User: What draws my eye on this target, the phosphate import ATP-binding protein PstB 1 from Streptococcus mutans, is a phenylalanine on a loop, held between two prolines. It is big, greasy and aromatic, with charged helices nearby. A nanobody is posed against that site, and I want to know which mutations improve it.
Target sequence: MTEPILKVNDLSVYYGKKKALHSVSIDFYPNEITSLIGPSGSGKSTLLRAINRMGDLNPEVTVTGSIIYNGHNIYSRRTDTVELRKEIGMVFQQPNPFPMTIYENVVYGLRLKGVKDKKILDEAVEKSLVGASIWDEVKDRLHDSAIGLSGGQQQRVCIARVLATSPKIILLDEPTSALDPISAGKIEDTLYGLKEKYTMLVVTRSMQQASRISNRTGFFLAGDLVEYGNTKEMFMNPQKQETEDYITGKFG
Starting nanobody, the first current lead: QVQLQESGGGLVQAGGSLRLSCAASERTDNLLHMGWFRQGPGKEREFAAAIFLFPDITYYADSVKGRFTISRDNDKNTVYLQMNSLKPDDTAVYYCAAVPPYLLVPPSSAEGYDYWGQGTQVTVSS

The predicted pose of the binder on its target:
């Protein structure tokens, strides 16, 4: 019996008076890909941001409920967000390499941890770029600027940057939506190849992507988690009318 | 918890110069990077400049490149923005901001800057 790595309990998120998530409860499991799907404004990205505590200093954002990680509520007053973010990495919708070399992008988190040994850094760069399926494309140009890469290559370098610090959980916020279809396919293959080593939560509007890569899928609509379960079962036999309507394209 | 306080704003003639300062309440070498954003009248907040933990890496918006210089004094926990050849379009409230460690966000995106100052007004008259 596999225990959840994250337990979300009655989570509500407000932006001012607007309730963006409505008492959402959902568990995430180790070494699986879970996709969060739904239309724009459904709350799926709000959940991802709550897990990384990205709204921590925004006075307009209020969070109630709990998110349990390693037996502790990450919203307790004693949670060290620096330590939390070492373990929970994030890949953003827009490829966002730092204006530095590919090498320096990948090792930046390790340098923040105090790692100075060149041999350790070199090994981490190779391992991380292999894990992100881009090593062979860049191995002879690691000291070139990451900004000069294509968007798809930049996104895989950003994935490698996250992998280098050995996170427990990777959050991906629409990781392919800004990419052409060929580049998007490479990212999907990369995530699929990582699924046994990493726990990944993927926000996507693409049902095809969710169907191809995910172990579990959660459907969000208007701030509610409408349905959550095994991806193949959900797409073949959805239990809720709203889920069926969304999957079949009935309401857009 | 980092508190940021800007200073050095004011009224200046077009073509003139100002130097903004951002004092941090705690050591800045525990931060990923720091930056300056600005918001002109009726405009959205926009990125101006950023400096990474290693001071030889700086990054500028195209609109200020060559005119603005960002720098850091680690001994004083202070970041500076030297603004030269000022234009009326540079009129804005300037905000200092900082990204906590391990939130690996781009320097030009306001999303993920967890620490913000109160802002300092810069007005450039024609």
């Amino acid at each position: 019996m596999t225990e959840p790595i994250l337990k979300v309990n009655d989570l509500s998120v407000y932006y001012g008076k607007k309730k963006a998530l409505h008492s959402v409860s959902i568990d995430f499991y180790p070494n699986e890909i879970t996709s969060l799907i739904g239309p724009s404004g459904s709350g799926k990205s709000t959940l991802l941001r709550a897990i990384n505590r990205m709204g921590d200093l925004n006075p307009e954002v209020t969070v109630t409920g709990s998110i349990i990680y390693n037996g502790h509520n990450i919203y307790s007053r004693r949670t060290d967000t620096v330590e939390l973010r070492k373990e929970i990495g994030m890949v953003f919708q827009q490829p966002n390499p730092f204006p530095m070399t590919i090498y320096e992008n990948v090792v930046y988190g390790l340098r923040l941890k105090g790692v100075k040994d060149k041999k350790i850094l070199d090994e981490a760069v190779e391992k991380s770029l292999v894990g992100a399926s881009i090593w062979d494309e860049v191995k002879d140009r690691l000291h070139d600027s990451a900004i000069g890469l294509s968007g798809g290559q930049q996104q895989r370098v950003c994935i490698a940057r996250v992998l280098a610090t050995s996170p427990k959980i990777i959050l991906l916020d629409e990781p392919t939506s800004a990419l052409d279809p060929i580049s998007a396919g490479k990212i999907e293959d990369t995530l699929y190849g990582l699924k046994e080593k990493y726990t990944m939560l993927v926000v996507t509007r693409s049902m095809q992507q969710a169907s191809r890569i995910s172990n579990r899928t959660g459907f969000f609509l208007a701030g509610d988690l409408v349905e959550y379960g095994n991806t193949k079962e959900m797409f073949m036999n959805p239990q809720k009318q709203e889920t069926e309507d969304y999957i079949t394209g009935k309401f857009g | 918890q980092v508190q940021l306080q800007e200073s050095g704003g004011g009224l200046v003639q077009a073509g003139g110069s100002l130097r903004l300062s951002c004092a941090a309440s705690e050591r800045t070498d525990n931060l990923l990077h720091m930056g300056w954003f600005r918001q002109g009248p009726g405009k959205e907040r926009e990125f101006a400049a950023a400096i990474f933990l290693f001071p030889d890496i700086t990054y500028y918006a195209d609109s200020v490149k060559g005119r603005f210089t960002i720098s850091r004094d680690n001994d004083k926990n202070t970041v500076y923005l030297q603004m030269n050849s000022l234009k009326p379009d540079d009129t804005a409230v300037y905000y200092c901001a900082a990204v906590p460690p391990y939130l690996l966000v781009p320097p030009s995106s306001a999303e993920g800057y967890d620490y913000w100052g109160q802002g300092t007004q810069v007005t450039v008259s024609s």

Model: That phenylalanine is F98. The surroundings are mixed: greasy Y108, L112 and M100, but also positively charged R85, K86, R111 and K113. The nanobody covers them mainly with CDR2 and CDR3, plus L32 from CDR1. Residues are numbered sequentially along each chain. Structures and outcomes here are all computed, not measured: each effect comes from comparing the interface scores that a structure prediction model gives before and after a mutation.

User: Start in CDR3, with Y102L+E111S. One mutation swaps an aromatic side chain for a greasy one, the other a charged side chain for a small polar one.

Model: This double mutant is predicted to destabilize the complex, so the starting design stays the current lead. Binder Y102 lies across the target's V82, R85, K86, G109, L112 and K113, and its side chain hydrogen-bonds to the backbone of L112 and K113. E111 forms a salt bridge with the target's R49 and touches M54. Neither replacement is placed with confidence. Losing the ring and the negative charge may both matter, but the pair can't be separated.

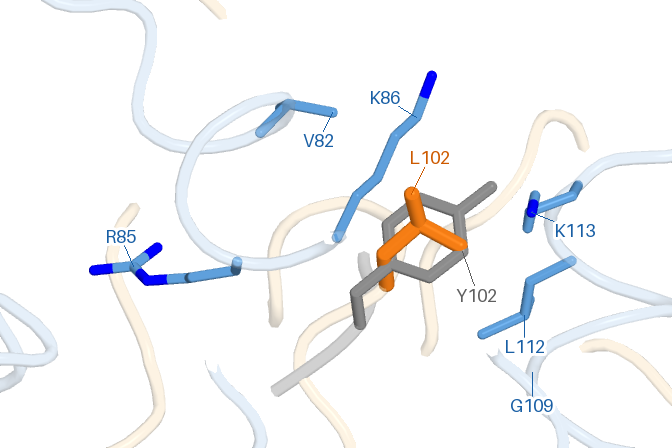
Y102L in close-up, with the old side chain in gray, the new one in orange and the target's V82, R85, K86, G109, L112 and K113 in blue. Each close-up shows one of several predicted models, with close polar atoms joined by dashes; the text follows the consensus of the predictions, so the two can differ.

User: And in CDR2, L53I+F54L?

Model: Nothing much changes: the mutant ranks about level with the current lead and isn't carried forward. Binder F54 rests on the target's R111; L54 gives that up, but its backbone hydrogen-bonds to Y108. At position 53, L makes only slight contact with Y108 and L112, and I keeps just the touch on Y108. Perhaps the loss and the gain roughly cancel.

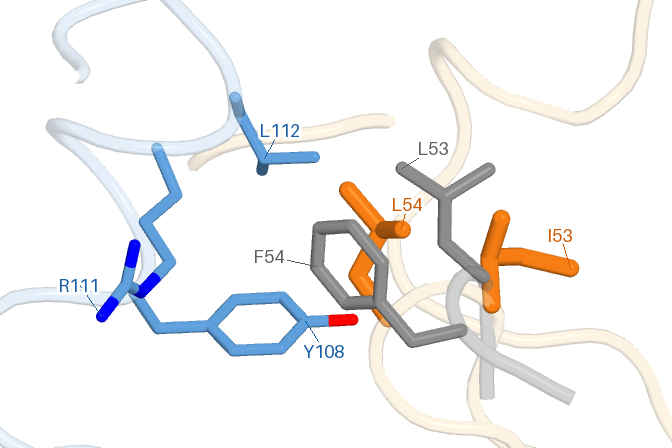
F54L and L53I in close-up, with the target's Y108, R111 and L112.

User: What about P101S, next door to Y102?

Model: Computed binding goes down, and the current lead stands. Binder P101 sits against the target's V82, whereas S101 has no reliable placement. A likely reason is polarity: serine is smaller and more polar than proline, a poorer partner for a greasy valine.

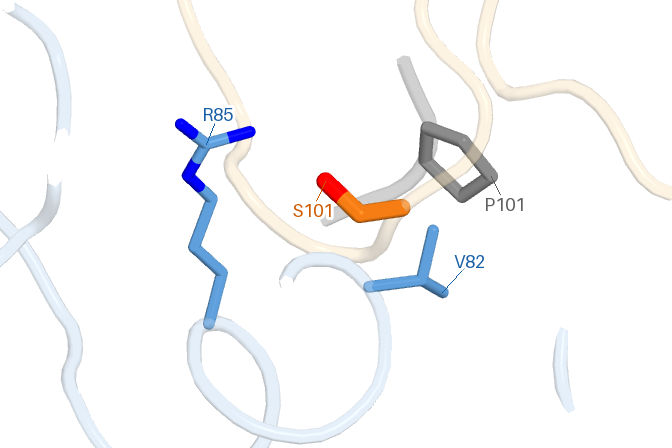
P101S in close-up, with the target's V82 and R85.

User: With so much positive charge around position 102, how does Y102D+Y115F do?

Model: It underperforms the current lead in silico and is dropped. D102 isn't confidently placed, so the broad contact Y102 makes with the target's V82, R85, K86, G109, L112 and K113 can't be counted on. I infer that a negative charge doesn't make up for the missing ring, even among positive neighbors. Y115 has no lasting contact with the target and F115 no dependable pose, so its share is unknown.

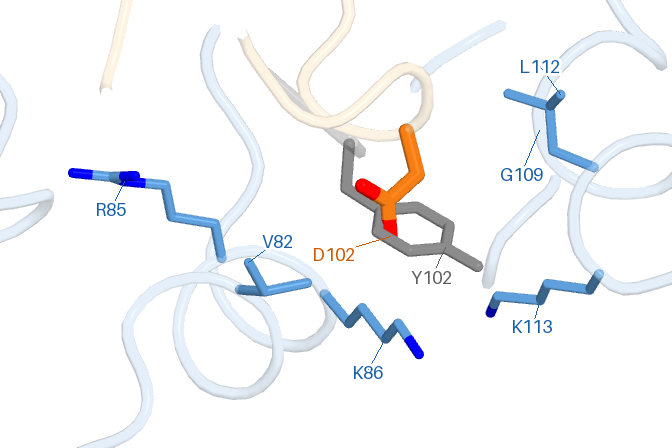
Y102D in close-up, with the target's V82, R85, K86, G109, L112 and K113.

User: Two positions along, L104F puts a ring where there was a branched aliphatic chain.

Model: That mutation is predicted to stabilize the complex by a large margin, and it becomes the current lead. Binder L104 touches the target's F98 and R161. F104 keeps both, adds T165, and its backbone hydrogen-bonds to N96. Elsewhere, binder L103 gains M54, while D114 loses its salt bridge with R85. The larger aromatic side chain probably fills this spot better, and the gain outweighs the lost salt bridge.

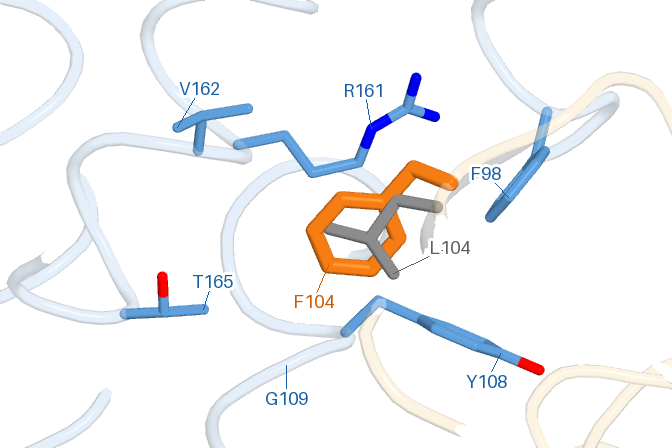
L104F in close-up, with the target's F98, Y108, G109, R161, V162 and T165.

User: Does 104 need the ring, or would a compact greasy residue serve? Take F104V.

Model: F104V ranks far lower, so F104 stays. V104 still meets the target's F98 and R161, but the contact with T165 and the backbone hydrogen bond to N96 are gone. Valine is greasy but much smaller, so size is the likely shortfall.

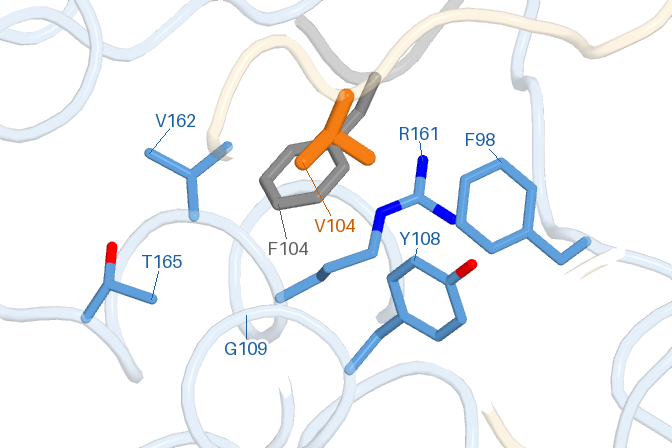
F104V in close-up, with the target's F98, Y108, G109, R161, V162 and T165.

User: Back to 102, with a neutral polar side chain: Y102N+Y113V.

Model: Computed binding falls, and the current lead is unchanged. The N102 side chain hydrogen-bonds to the backbone of the target's V82 and touches R85, but the rest of Y102's wide footprint disappears. Binder P101 picks up L112, and F104 trades T165 for G109 and V162. Y113 only grazes L57, and V113 has no stable contact. One new hydrogen bond probably can't replace the area a ring covers, though the two mutations aren't tested apart.

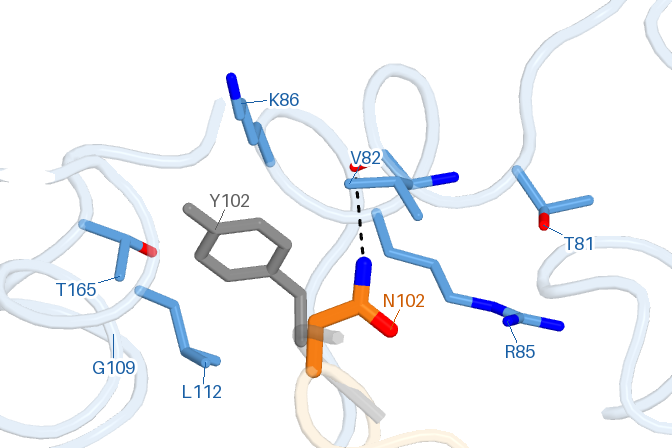
Y102N in close-up, with the target's T81, V82, R85, K86, G109, L112 and T165.

User: Now D114E, which keeps the charge and lengthens the side chain.

Model: D114E outperforms the current lead in silico and replaces it. The contacts don't say why: both D114 and E114 rest on the target's L57, and no salt bridge is listed for either in this comparison.

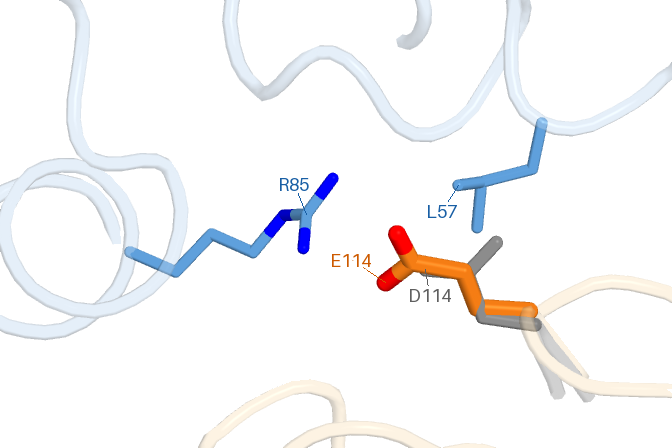
D114E in close-up, with the target's L57 and R85.

User: What does Y102R do, tried alone?

Model: It is predicted to destabilize the complex strongly, and Y102 is kept. The tyrosine covers the target's V82, R85, K86, G109, L112 and K113, while R102 can't be placed with confidence. Arginine is long enough to reach but lacks an aromatic ring, and its positive charge probably sits badly beside R85, K86 and K113.

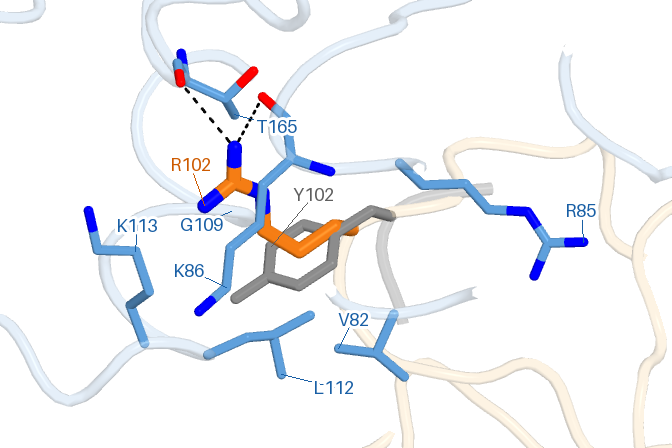
Y102R in close-up, with the target's V82, R85, K86, G109, L112, K113 and T165.

User: Then a version that keeps the ring and drops the hydroxyl, Y102F+P106A.

Model: This one ranks higher and becomes the current lead. F102 touches the same six target residues as Y102: V82, R85, K86, G109, L112 and K113. Binder P106 leans on the target's N96, and A106 hardly reaches it. The ring's contacts clearly survive without the hydroxyl, but which mutation brings the predicted gain is unresolved.

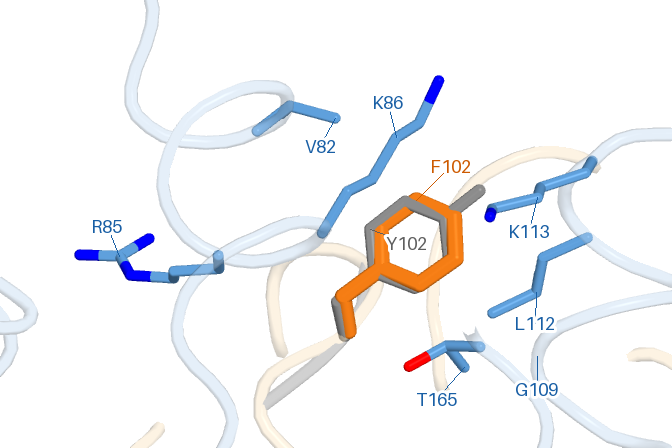
Y102F in close-up, with the target's V82, R85, K86, G109, L112, K113 and T165.

User: Over in CDR1, what does L32K do?

Model: Computed binding drops, so L32 remains. Binder L32 lies on the target's F98 and Y108, and its backbone hydrogen-bonds to Y108; K32 holds no lasting contact. The L53 backbone hydrogen bond to Y108 also goes, along with F54's contact with Y108 and L103's with M54, while F104 gains Y108. A charged side chain is presumably a poor match for two aromatic ones.

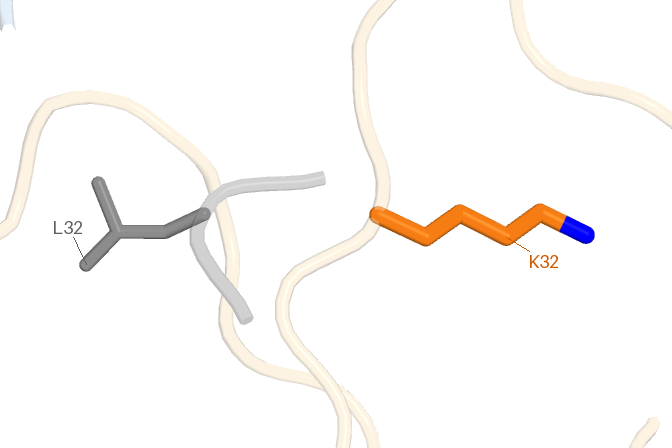
L32K in close-up, with the old binder laid onto the new pose and no target residue close enough to be drawn.

User: Suppose both CDR3 rings change together: F102Y+F104L.

Model: The double mutant underperforms, and the current lead holds. Y102 keeps all of F102's contacts, and its side chain adds a hydrogen bond to the backbone of the target's K113. L104 keeps the backbone hydrogen bond to N96 and the contacts with F98 and R161, but loses G109, V162 and T165. The smaller side chain at 104 is the likelier cause, though the pair doesn't prove it.

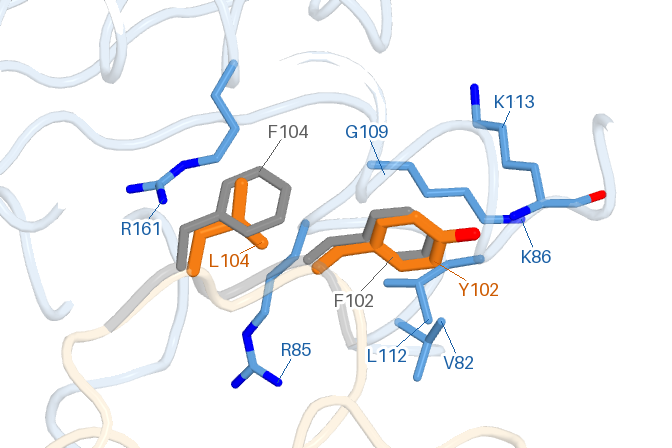
F102Y and F104L in close-up, with the target's V82, R85, K86, G109, L112, K113 and R161.

User: CDR2 has its own ring at 52. What about F52L?

Model: F52L is predicted to destabilize the complex, and F52 is retained. The phenylalanine spans the target's F98, P99, M100 and Y108; leucine reaches only F98 and Y108. Backbone hydrogen bonds from L32 and L53 to Y108 vanish too, as does F104's contact with G109. Leucine is greasy but probably too small to cover the same patch.

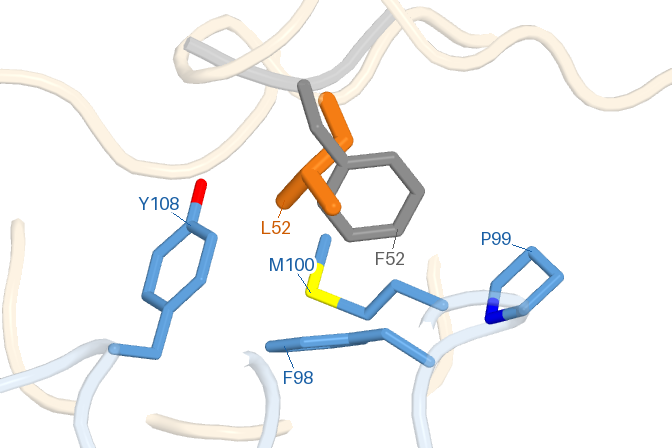
F52L in close-up, with the target's F98, P99, M100 and Y108.

User: And F104G, which removes the side chain at 104 altogether?

Model: It ranks far below the current lead, which stays in place. G104 keeps the backbone hydrogen bond to the target's N96 but loses F98, G109, R161, V162 and T165. Binder F54 also leaves Y108, and P55 leaves M100. The inference is that the hydrogen bond can't carry this position without the bulk of a side chain.

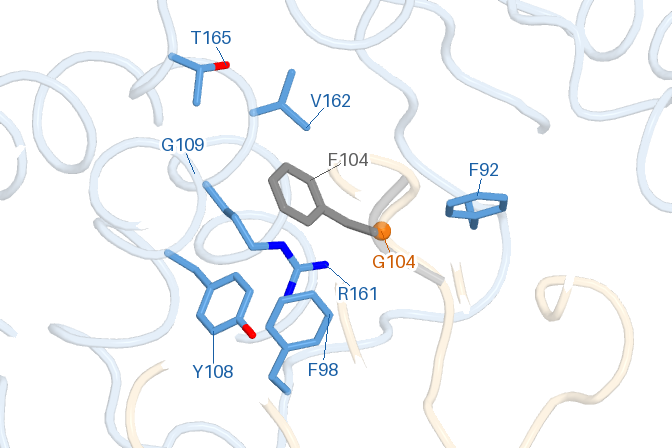
F104G in close-up, with the target's F92, F98, Y108, G109, R161, V162 and T165.

User: Position 112 is a glycine. Does G112L help by adding greasy surface?

Model: Computed binding goes down, and G112 stays. L112 does settle on the target's L57, which G112 only brushes, and binder L103 reaches L57 as well. But E114 now lies near D56, negative beside negative, and E111 loses its salt bridge with R49. P55's contact with M100 and I57's with P99 go too. The added bulk probably costs more around it than it earns.

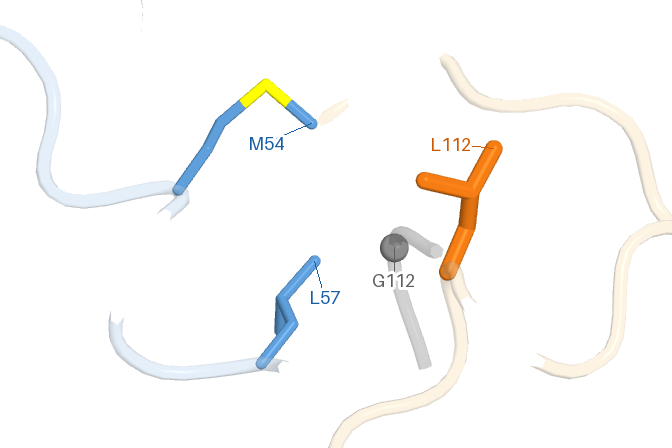
G112L in close-up, with the target's M54 and L57.

User: Return to 52 and strip it bare with F52G.

Model: F52G underperforms the current lead and isn't kept. Contacts with the target's F98, P99 and M100 disappear, leaving a faint touch on Y108. As with leucine there, lost size is the simplest explanation.

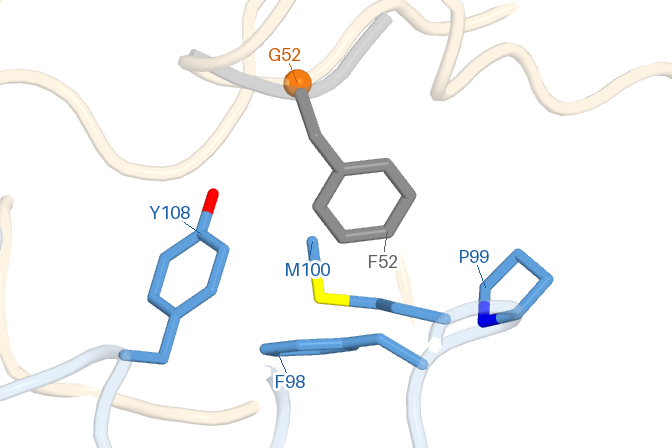
F52G in close-up, with the target's F98, P99, M100 and Y108.

User: What about L31R+G112D, one new charge in CDR1 and another in CDR3?

Model: The pair is predicted to destabilize the complex severely, so the current lead is unchanged. Binder L31 has only slight contact with the target's L112, and G112 with L57. Neither new side chain is confidently placed, so the contacts can't show which one does the harm.

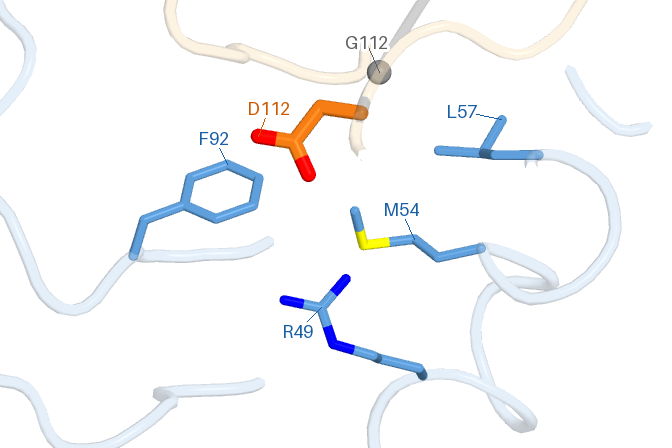
G112D in close-up, with the target's R49, M54, L57 and F92.

User: So which design comes out on top, and how does it compare with the start?

Model: The best is the current lead, carrying Y102F, L104F, P106A and D114E. It ranks far above the starting design, with a confidently predicted interface, though whether it really binds is unknown.
Final nanobody: QVQLQESGGGLVQAGGSLRLSCAASERTDNLLHMGWFRQGPGKEREFAAAIFLFPDITYYADSVKGRFTISRDNDKNTVYLQMNSLKPDDTAVYYCAAVPPFLFVAPSSAEGYEYWGQGTQVTVSS

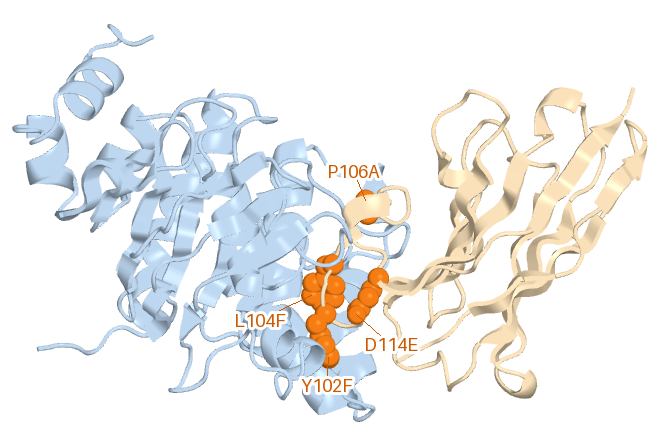
The whole final complex, with the target in pale blue, the binder in pale orange and the side chains that differ from the start as orange spheres.

User: What, then, does this target want from a binder?

Model: The predictions favor large aromatic side chains at three binder positions. At 104, F suits the pocket formed by the target's F98, G109, R161, V162 and T165: moving from L to F helps greatly, and V or G costs greatly. At 52, F covers F98, P99, M100 and Y108, and both L and G do worse. At 102, a ring spans V82 to K113. R alone is much worse there, and L, D and N also lose, though each came with a second mutation. Whether F truly beats Y at 102 is open, because neither swap was tested alone.

Around those rings, the predictions favor greasy L at 32, facing F98 and Y108, and P rather than S at 101, against V82. They favor G at 112 over L; D there is doubtful, having been tested only alongside L31R. E at 114 beats D for reasons the contacts don't reveal. E111 is worth keeping for its salt bridge with R49, but its one replacement came paired with Y102L, so that advice is tentative.

What to avoid is shrinking the rings at 52 and 104, trading the ring at 102 for a charge, or putting a lysine at 32. A single hydrogen bond, as N102 and G104 suggest, is a poor substitute for broad contact.